# Substitutions in a minibinder against a Rickettsia DUF3168 domain-containing protein

The target is a DUF3168 domain-containing protein from Rickettsia.

Target sequence: MYHDFIYNLQLSLYKLLINDNEIKTKINKIYFSVVQDAKCPFLLVNILNVNNISTNVQNIMQLEFEICIFTNDKNRNIALSLASKISDKIEHHSFENVAGIKTNKIEFQTSQDLVSTKLVMNYQALLKQKIGV

Starting minibinder: SPRRRRSYRVTQAVVDVPRARLPALLEALERAARARGMRPSPGNTPEQRRYAPPDESRILLVFVAPAEDPSHLEVILYLLRRLPQ

This is the structural model for those sequences.
């Protein structure tokens, strides 16, 4: 159950982001794991948590993910532009088998190198309820 | 009615490999999983694999996908570690 949802959502997020020309022209690459030699600007898509809550009447699957924006700009303009566009894409896209996506938090975080800008967009995805066969 | 909650923290990795090296990588991953007390789940295929101990305290998911280079594959790993309730 978990593996189809996780992989399919991650793939859908990748396709949504890489097929947008504004995002594509502003970033070098979209990563799904930490990479030591990544060149800013880049995106990192992390799947953080999976919650499966079962009752006698339903099975609820939730997934927490984040999109991290890494840029070199000190005035944060590129990161904010990317975040605005990503938010619009996620808000208006209908993801297969996803009942809804909620924005939990968008915040700048201190990068470890103190030079790059890191902007974290945290989301919660709720699966459509499984329909029996 | 009783409520059963299973929450997992996810970490992931992506490995880009030549097609010829995929069998050796998959074999090494299965050996590593078995060394950690995991067993292959029923219904595994070469492209989609699940390993877990009986209590599902950890779950390793393995997906094999095309890479941008057609002579290569991307192997995507999800490690799910069960959170305390």
């Amino acid at each position: 159950m978990y593996h189809d949802f996780i992989y399919n959502l991650q793939l859908s997020l990748y396709k949504l982001l890489i097929n947008d020309n504004e995002i594509k022209t502003k970033i070098n690459k979209i990563y799904f794991s930490v990479v030591q030699d990544a060149k800013c600007p880049f995106l990192l898509v992390n799947i953080l948590n999976v919650n499966n809550i079962s009752t006698n009447v339903q099975n609820i699957m939730q997934l927490e993910f984040e999109i991290c924006i890494f840029t070199n700009d000190k005035n944060r303009n590129i990161a904010l532009s990317l975040a605005s566009k990503i938010s619009d894409k996620i808000e208006h896209h209908s993801f297969e088998n996803v009942a809804g996506i909620k924005t939990n938090k968008i915040e700048f975080q201190t990068s470890q190198d103190l030079v790059s800008t890191k902007l974290v967009m945290n989301y919660q995805a709720l699966l459509k309820q499984k329909i029996g066969v | 009615s009783p409520r059963r909650r299973r929450s997992y923290r996810v970490t992931q990795a992506v490995v880009d490999v030549p097609r010829a090296r995929l069998p050796a990588l998959l074999e090494a991953l299965e050996r590593a999983a078995r060394a950690r007390g995991m067993r292959p789940s029923p219904g595994n295929t070469p492209e989609q694999r699940r390993y877990a101990p009986p209590d599902e305290s950890r779950i390793l998911l393995v997906f094999v996908a095309p890479a941008e280079d057609p002579s290569h594959l991307e192997v995507i790993l999800y490690l799910l570690r069960r959170l305390p309730q």

All structures and binding effects described here are computed, and none has been tested by experiment.

1. The first mutant combines R5L, V10R and F63L in the binder, and it ranks far worse than the starting design. In that design, R5 rests on target I53, F63 lies against target H3 and Y7, and V10 sits on target I47, L48 and N49 while pairing its backbone with L48. The mutant cannot be placed reliably on the target. A long, charged arginine may disrupt the strand pairing at position 10, but any of the three substitutions could be responsible.

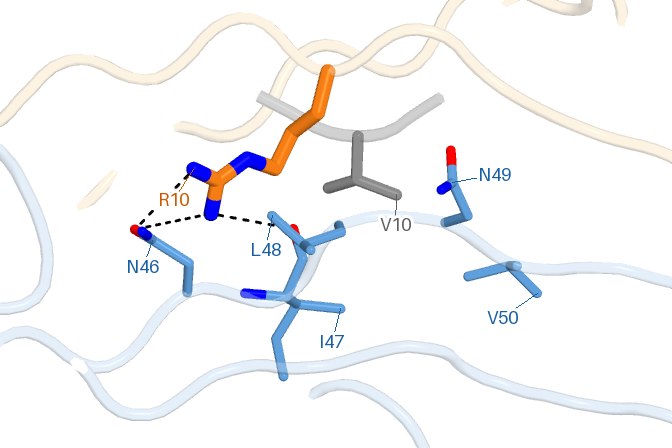
Binder V10R beside target N46 through V50, with the old side chain in gray, the new one in orange and target residues in blue. Each close-up shows one of several predicted models, with close polar atoms joined by dashes; some don't hold up in repeat predictions, and the text doesn't count them.

2. R3A, made on the starting design, ranks better and becomes the incumbent, the best design so far. The arginine, in a loop near the binder's N terminus, leans on target I53, whereas alanine only grazes target I53, S54 and T55. The long side chain thus appears dispensable, although the contacts do not explain why removing it helps.

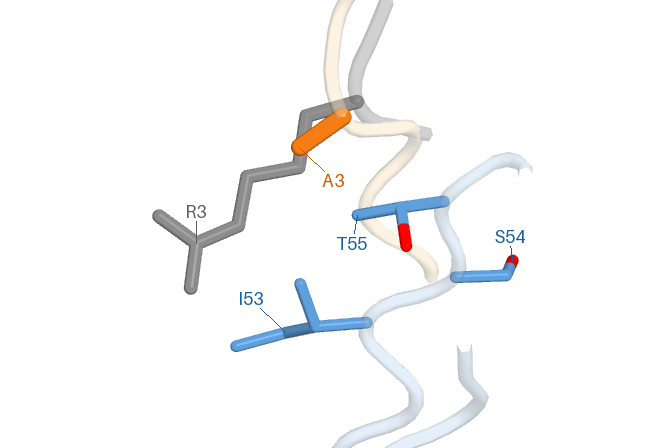
Binder R3A with target I53, S54 and T55.

3. With S7F, Q12H and L83Y together, predicted affinity falls sharply. On the incumbent's first strand, S7 hydrogen-bonds to target N51, and Q12 to target Q10 and the backbone of F32. Binder loop residue L83 merely brushes target N49. No dependable binding mode emerges for the mutant. Phenylalanine lacks serine's hydroxyl, and histidine holds its donor and acceptor differently from glutamine, so lost hydrogen bonds are a plausible cause, though the substitutions cannot be judged separately.

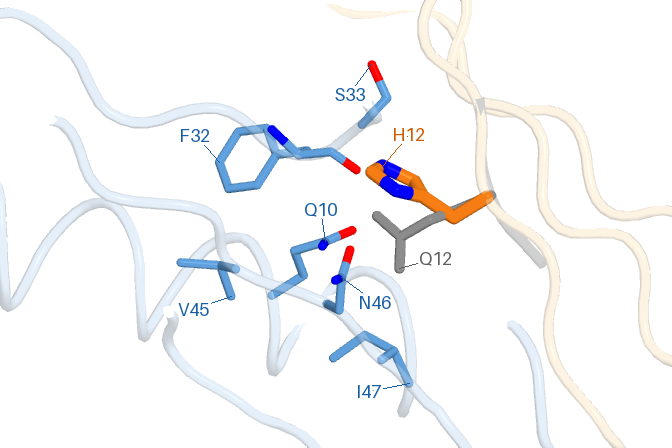
Binder Q12H, overlaid on the earlier design's pose, near target Q10, F32, N46 and I47.

4. The R9I mutant is predicted to bind more weakly than the incumbent. This first-strand position makes only glancing contact with target L48 and N49, whether it holds arginine or isoleucine. Isoleucine generally suits β-strands, but that brings no net benefit here, and the contacts leave the loss unexplained.

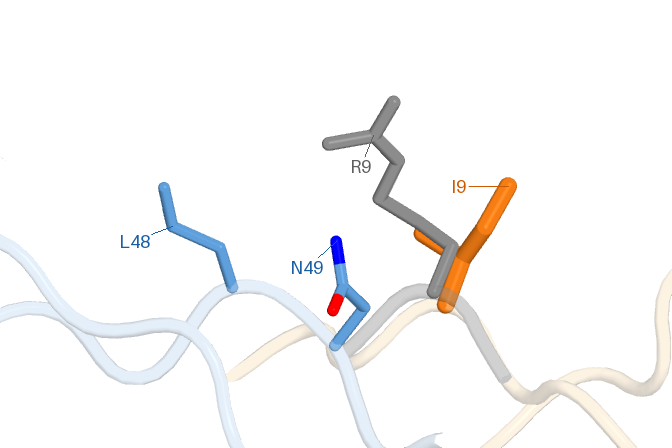
Binder R9I with target L48 and N49.

5. R4S leaves predicted affinity about the same, so the incumbent stays. Binder residue 4, at the start of the first strand, forms a backbone hydrogen bond with the backbone of target S54 in both designs. Serine offers the same main-chain groups as arginine, which probably explains why size and charge matter so little in this exchange.

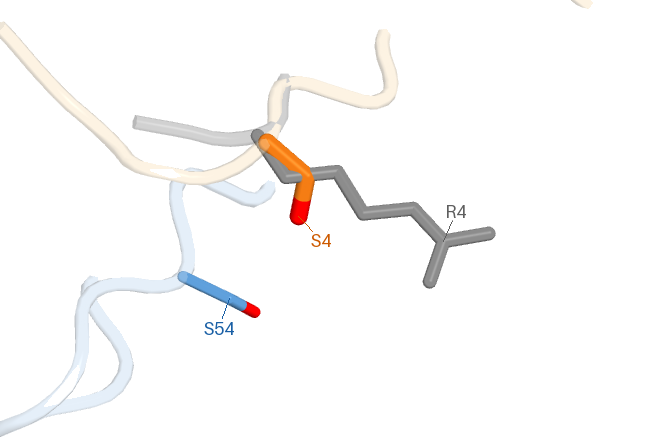
Binder R4S next to target S54.

6. R5Q ranks about level with the incumbent and is not carried forward. Glutamine lies against target I53 from the first strand, just as arginine does. Both side chains have methylene groups below a polar tip, and this nonpolar stem may be all that the target's isoleucine needs.

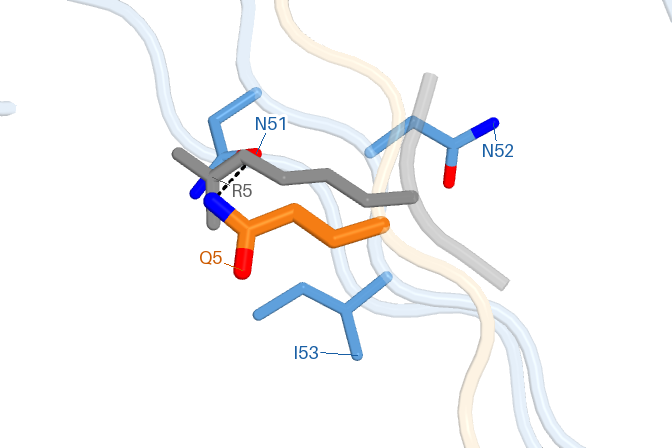
Binder R5Q with target N51, N52 and I53.

7. Combining Y8T, R9Y and F63W gives a mutant that ranks far worse. In the incumbent, Y8 pairs its backbone with target V50, R9 skims target L48 and N49, and F63, on the third strand, meets target H3 and Y7. The mutant's modeled position is too uncertain to show what replaces these contacts. Tryptophan might be too bulky beside the target helix, but the two first-strand substitutions could matter just as much.

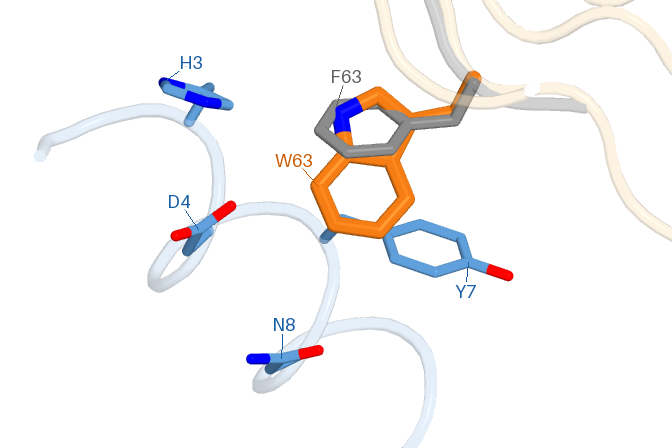
Binder F63W, overlaid on the earlier design's pose, with target H3, D4, Y7 and N8.

8. R50I alone makes predicted affinity fall steeply. The arginine sits on the binder's second strand and has only marginal contact with target H3, yet with isoleucine there is no trustworthy model of the complex. So light a contact does not account for so large an effect. A long, polar side chain may be needed near the target's N terminus, or it may support the binder's own structure.

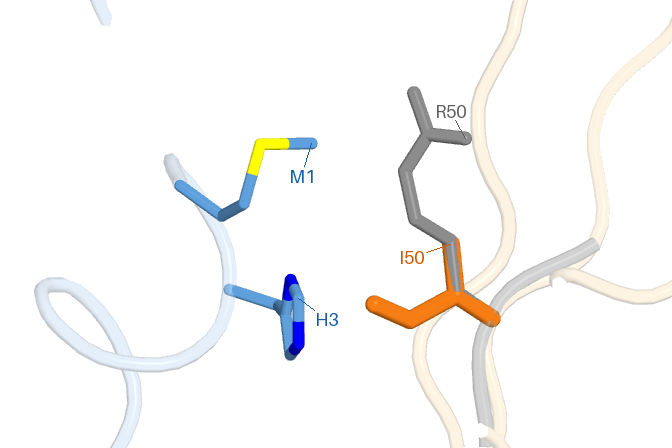
Binder R50I, overlaid on the earlier design's pose, with target M1 and H3.

9. The S7H mutant ranks worse than the incumbent. Serine at this first-strand position hydrogen-bonds to target N51. Histidine keeps a hydrogen bond to that residue and also presses against it, so the contacts alone would not suggest a loss. Perhaps the larger ring fits less comfortably beside the paired strands than a small hydroxyl does.

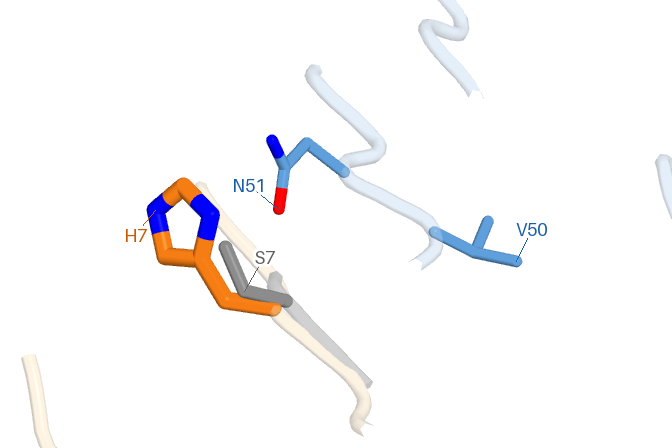
Binder S7H with target V50 and N51.

10. At the same position, S7A is predicted to bind more weakly. Alanine gives up the hydrogen bond to target N51 and only just reaches target V50 and N51. The backbone bond between binder R4 and target S54 also disappears. Taken with the histidine result, this suggests that position 7 needs both small size and hydrogen-bonding ability. Serine offers both and is retained.

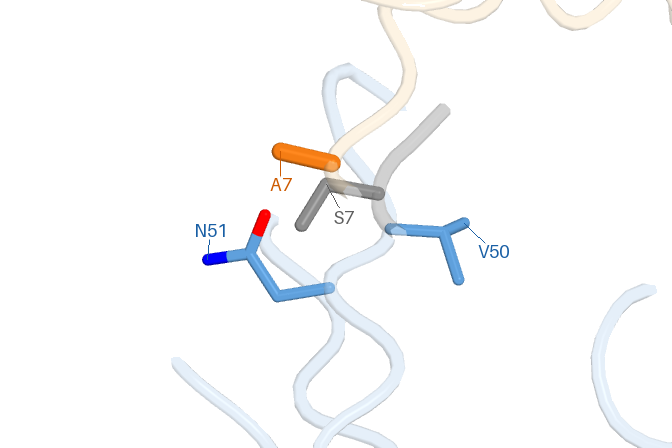
Binder S7A with target V50 and N51.

11. Predicted affinity rises with Q48R, and this mutant, which also carries R3A, becomes the incumbent. Glutamine on the binder's second strand scarcely reaches D4 in the target helix. The longer, positively charged arginine settles against that aspartate and forms a salt bridge, a likely source of the gain. Elsewhere, binder V14 and I76 come to rest on target F32, which suggests a small adjustment across the interface.

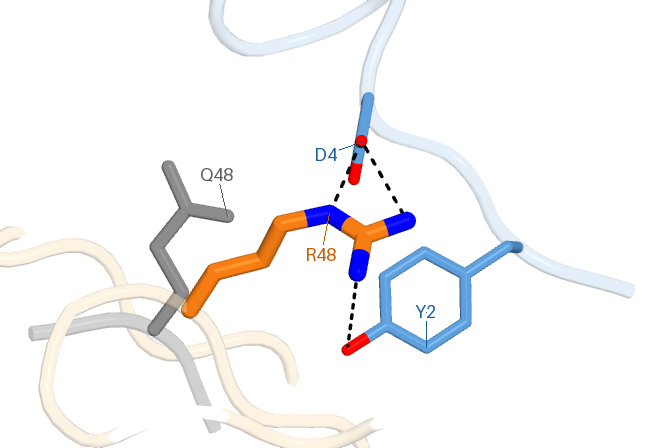
Binder Q48R with target Y2 and D4.

12. The mutant with A3T, D16H and F63Y is predicted to bind more tightly, and all three substitutions join Q48R in the new incumbent. Threonine 3, like alanine, only brushes target I53, S54 and T55, and first-strand position 16 has no consistent target contact before or after. The clearest difference is at binder position 63, where tyrosine keeps the ring's packing against target D4 and Y7 and adds a hydrogen bond to D4. A hydroxyl is a good partner for a carboxylate, so this bond could explain the gain, but F63Y is not tested alone.

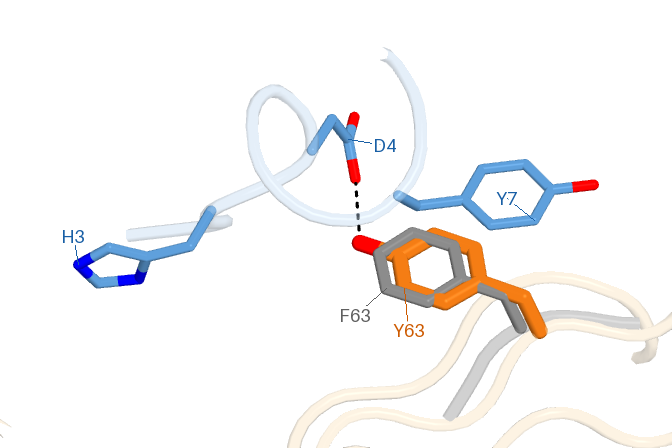
Binder F63Y with target H3, D4 and Y7.

13. R5M makes no appreciable difference to the ranking, and the incumbent keeps its arginine. Methionine takes over the same contact with target I53. As with glutamine, a flexible side chain with a nonpolar stem seems sufficient, and making the tip hydrophobic adds no evident advantage.

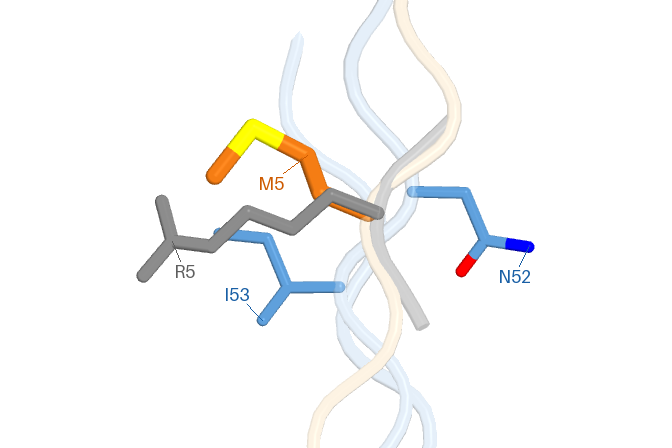
Binder R5M with target N52 and I53.

14. With R6S, predicted affinity holds roughly steady, so the incumbent is unchanged. Either residue joins the binder's first strand to target N52 through a hydrogen bond between backbones. Like position 4, this position appears to contribute mostly through its main chain.

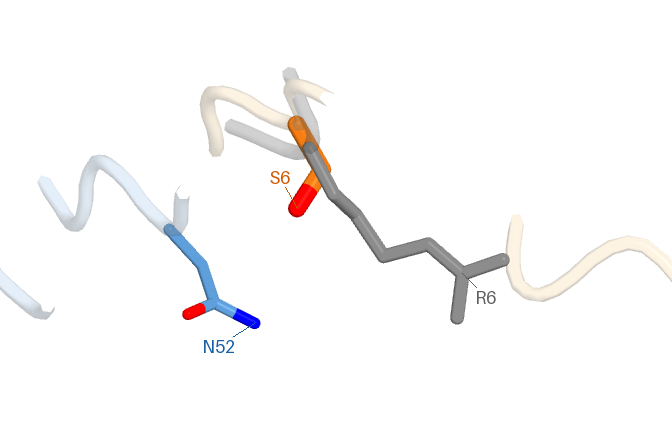
Binder R6S next to target N52.

15. Together, R6V, A13M and Y78N rank far worse than the incumbent. Valine 6 preserves the backbone bond to target N52, and binder position 13 still only grazes target S33. On the fourth strand, however, Y78 covers target I6, Y7 and Q10, while asparagine makes just faint contact with I6 and Q10. Binder Q12 also loses its packing against target N46 and its bonds to the backbone of target F32 and I47. New contacts from binder R5, R9 and I59 to target N51, N49 and Y2, respectively, do not compensate. Removal of the aromatic ring is the likeliest cause, though it is not isolated.

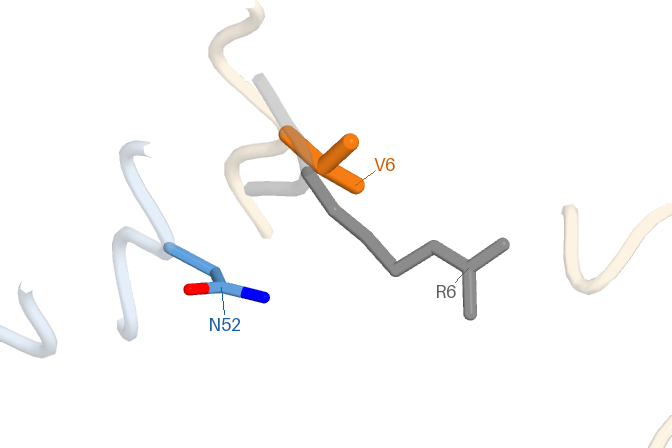
Binder R6V next to target N52.

16. A mutant carrying P2Q, N44W and Y78L is predicted to bind far more weakly. Binder position 2 stays at the fringe, near target S54 and T55. Binder loop residue N44 hydrogen-bonds to target Y2 through both backbone and side chain, whereas tryptophan finds no lasting contact. Leucine 78 still meets target I6 but no longer covers Y7 and Q10. In addition, binder I76 loses its packing with target Y7, and binder Q12 loses its contact with target N46 and its bond to the I47 backbone. The losses at positions 44 and 78 may both contribute, and the incumbent stays.

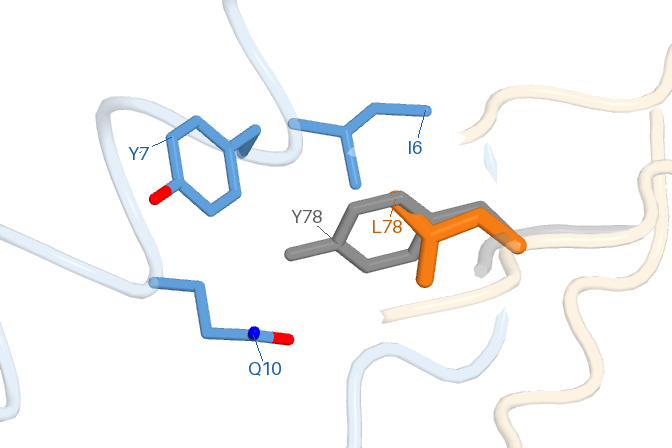
Binder Y78L with target I6, Y7 and Q10.

The best design overall is mutant 12. It differs from the starting sequence by R3T, D16H, Q48R and F63Y, ranks far better than that design, and has a confidently modeled interface.

Final minibinder: SPTRRRSYRVTQAVVHVPRARLPALLEALERAARARGMRPSPGNTPERRRYAPPDESRILLVYVAPAEDPSHLEVILYLLRRLPQ

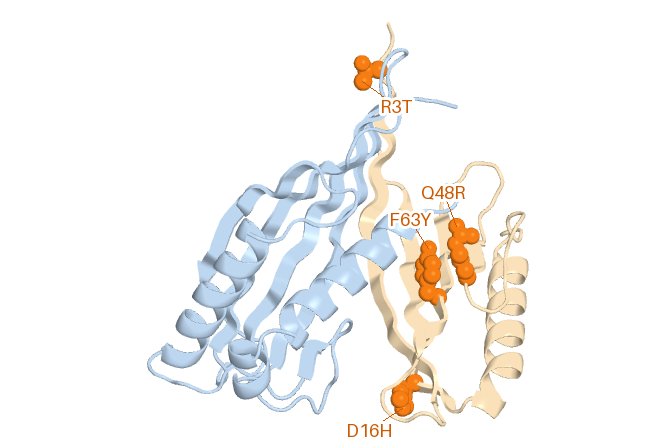
The whole final complex, with the target in pale blue, the binder in pale orange and the side chains that differ from the start as orange spheres.

Against this target, the predictions favor a binder strand that pairs along the target's strand, with binder positions 4, 6, 8 and 10 bonding to the backbone of target S54, N52, V50 and L48. Positions 4 and 6 accept serine as readily as arginine, and position 5 can cover target I53 with arginine, glutamine or methionine. The strand is more selective at position 7, where serine outranks histidine and alanine, and at position 9, where arginine outranks isoleucine. The best design also keeps a compact V10 and a Q12 whose amide bonds to target Q10 and the backbone of F32 and I47. In the preceding loop, a small residue is favored at position 3.

Around the target's N terminus and helix, the models favor aromatic packing with polar partners alongside. Binder R48 pairs its charge with target D4, Y63 bonds to the same aspartate while resting on target Y7, and Y78 spans target I6, Y7 and Q10. Hydrophobic binder residues V14, I76 and L80 together cover target F32, Y7 and I6, while binder P42, N44 and R50 supply hydrogen bonds to target M1 and Y2.

The predictions argue clearly against isoleucine in place of binder R50. They also disfavor arginine at position 10, histidine at 12, tryptophan at 44, leucine or tryptophan at 63, and loss of the ring at 78, although these cautions rest on mutants with several substitutions at once.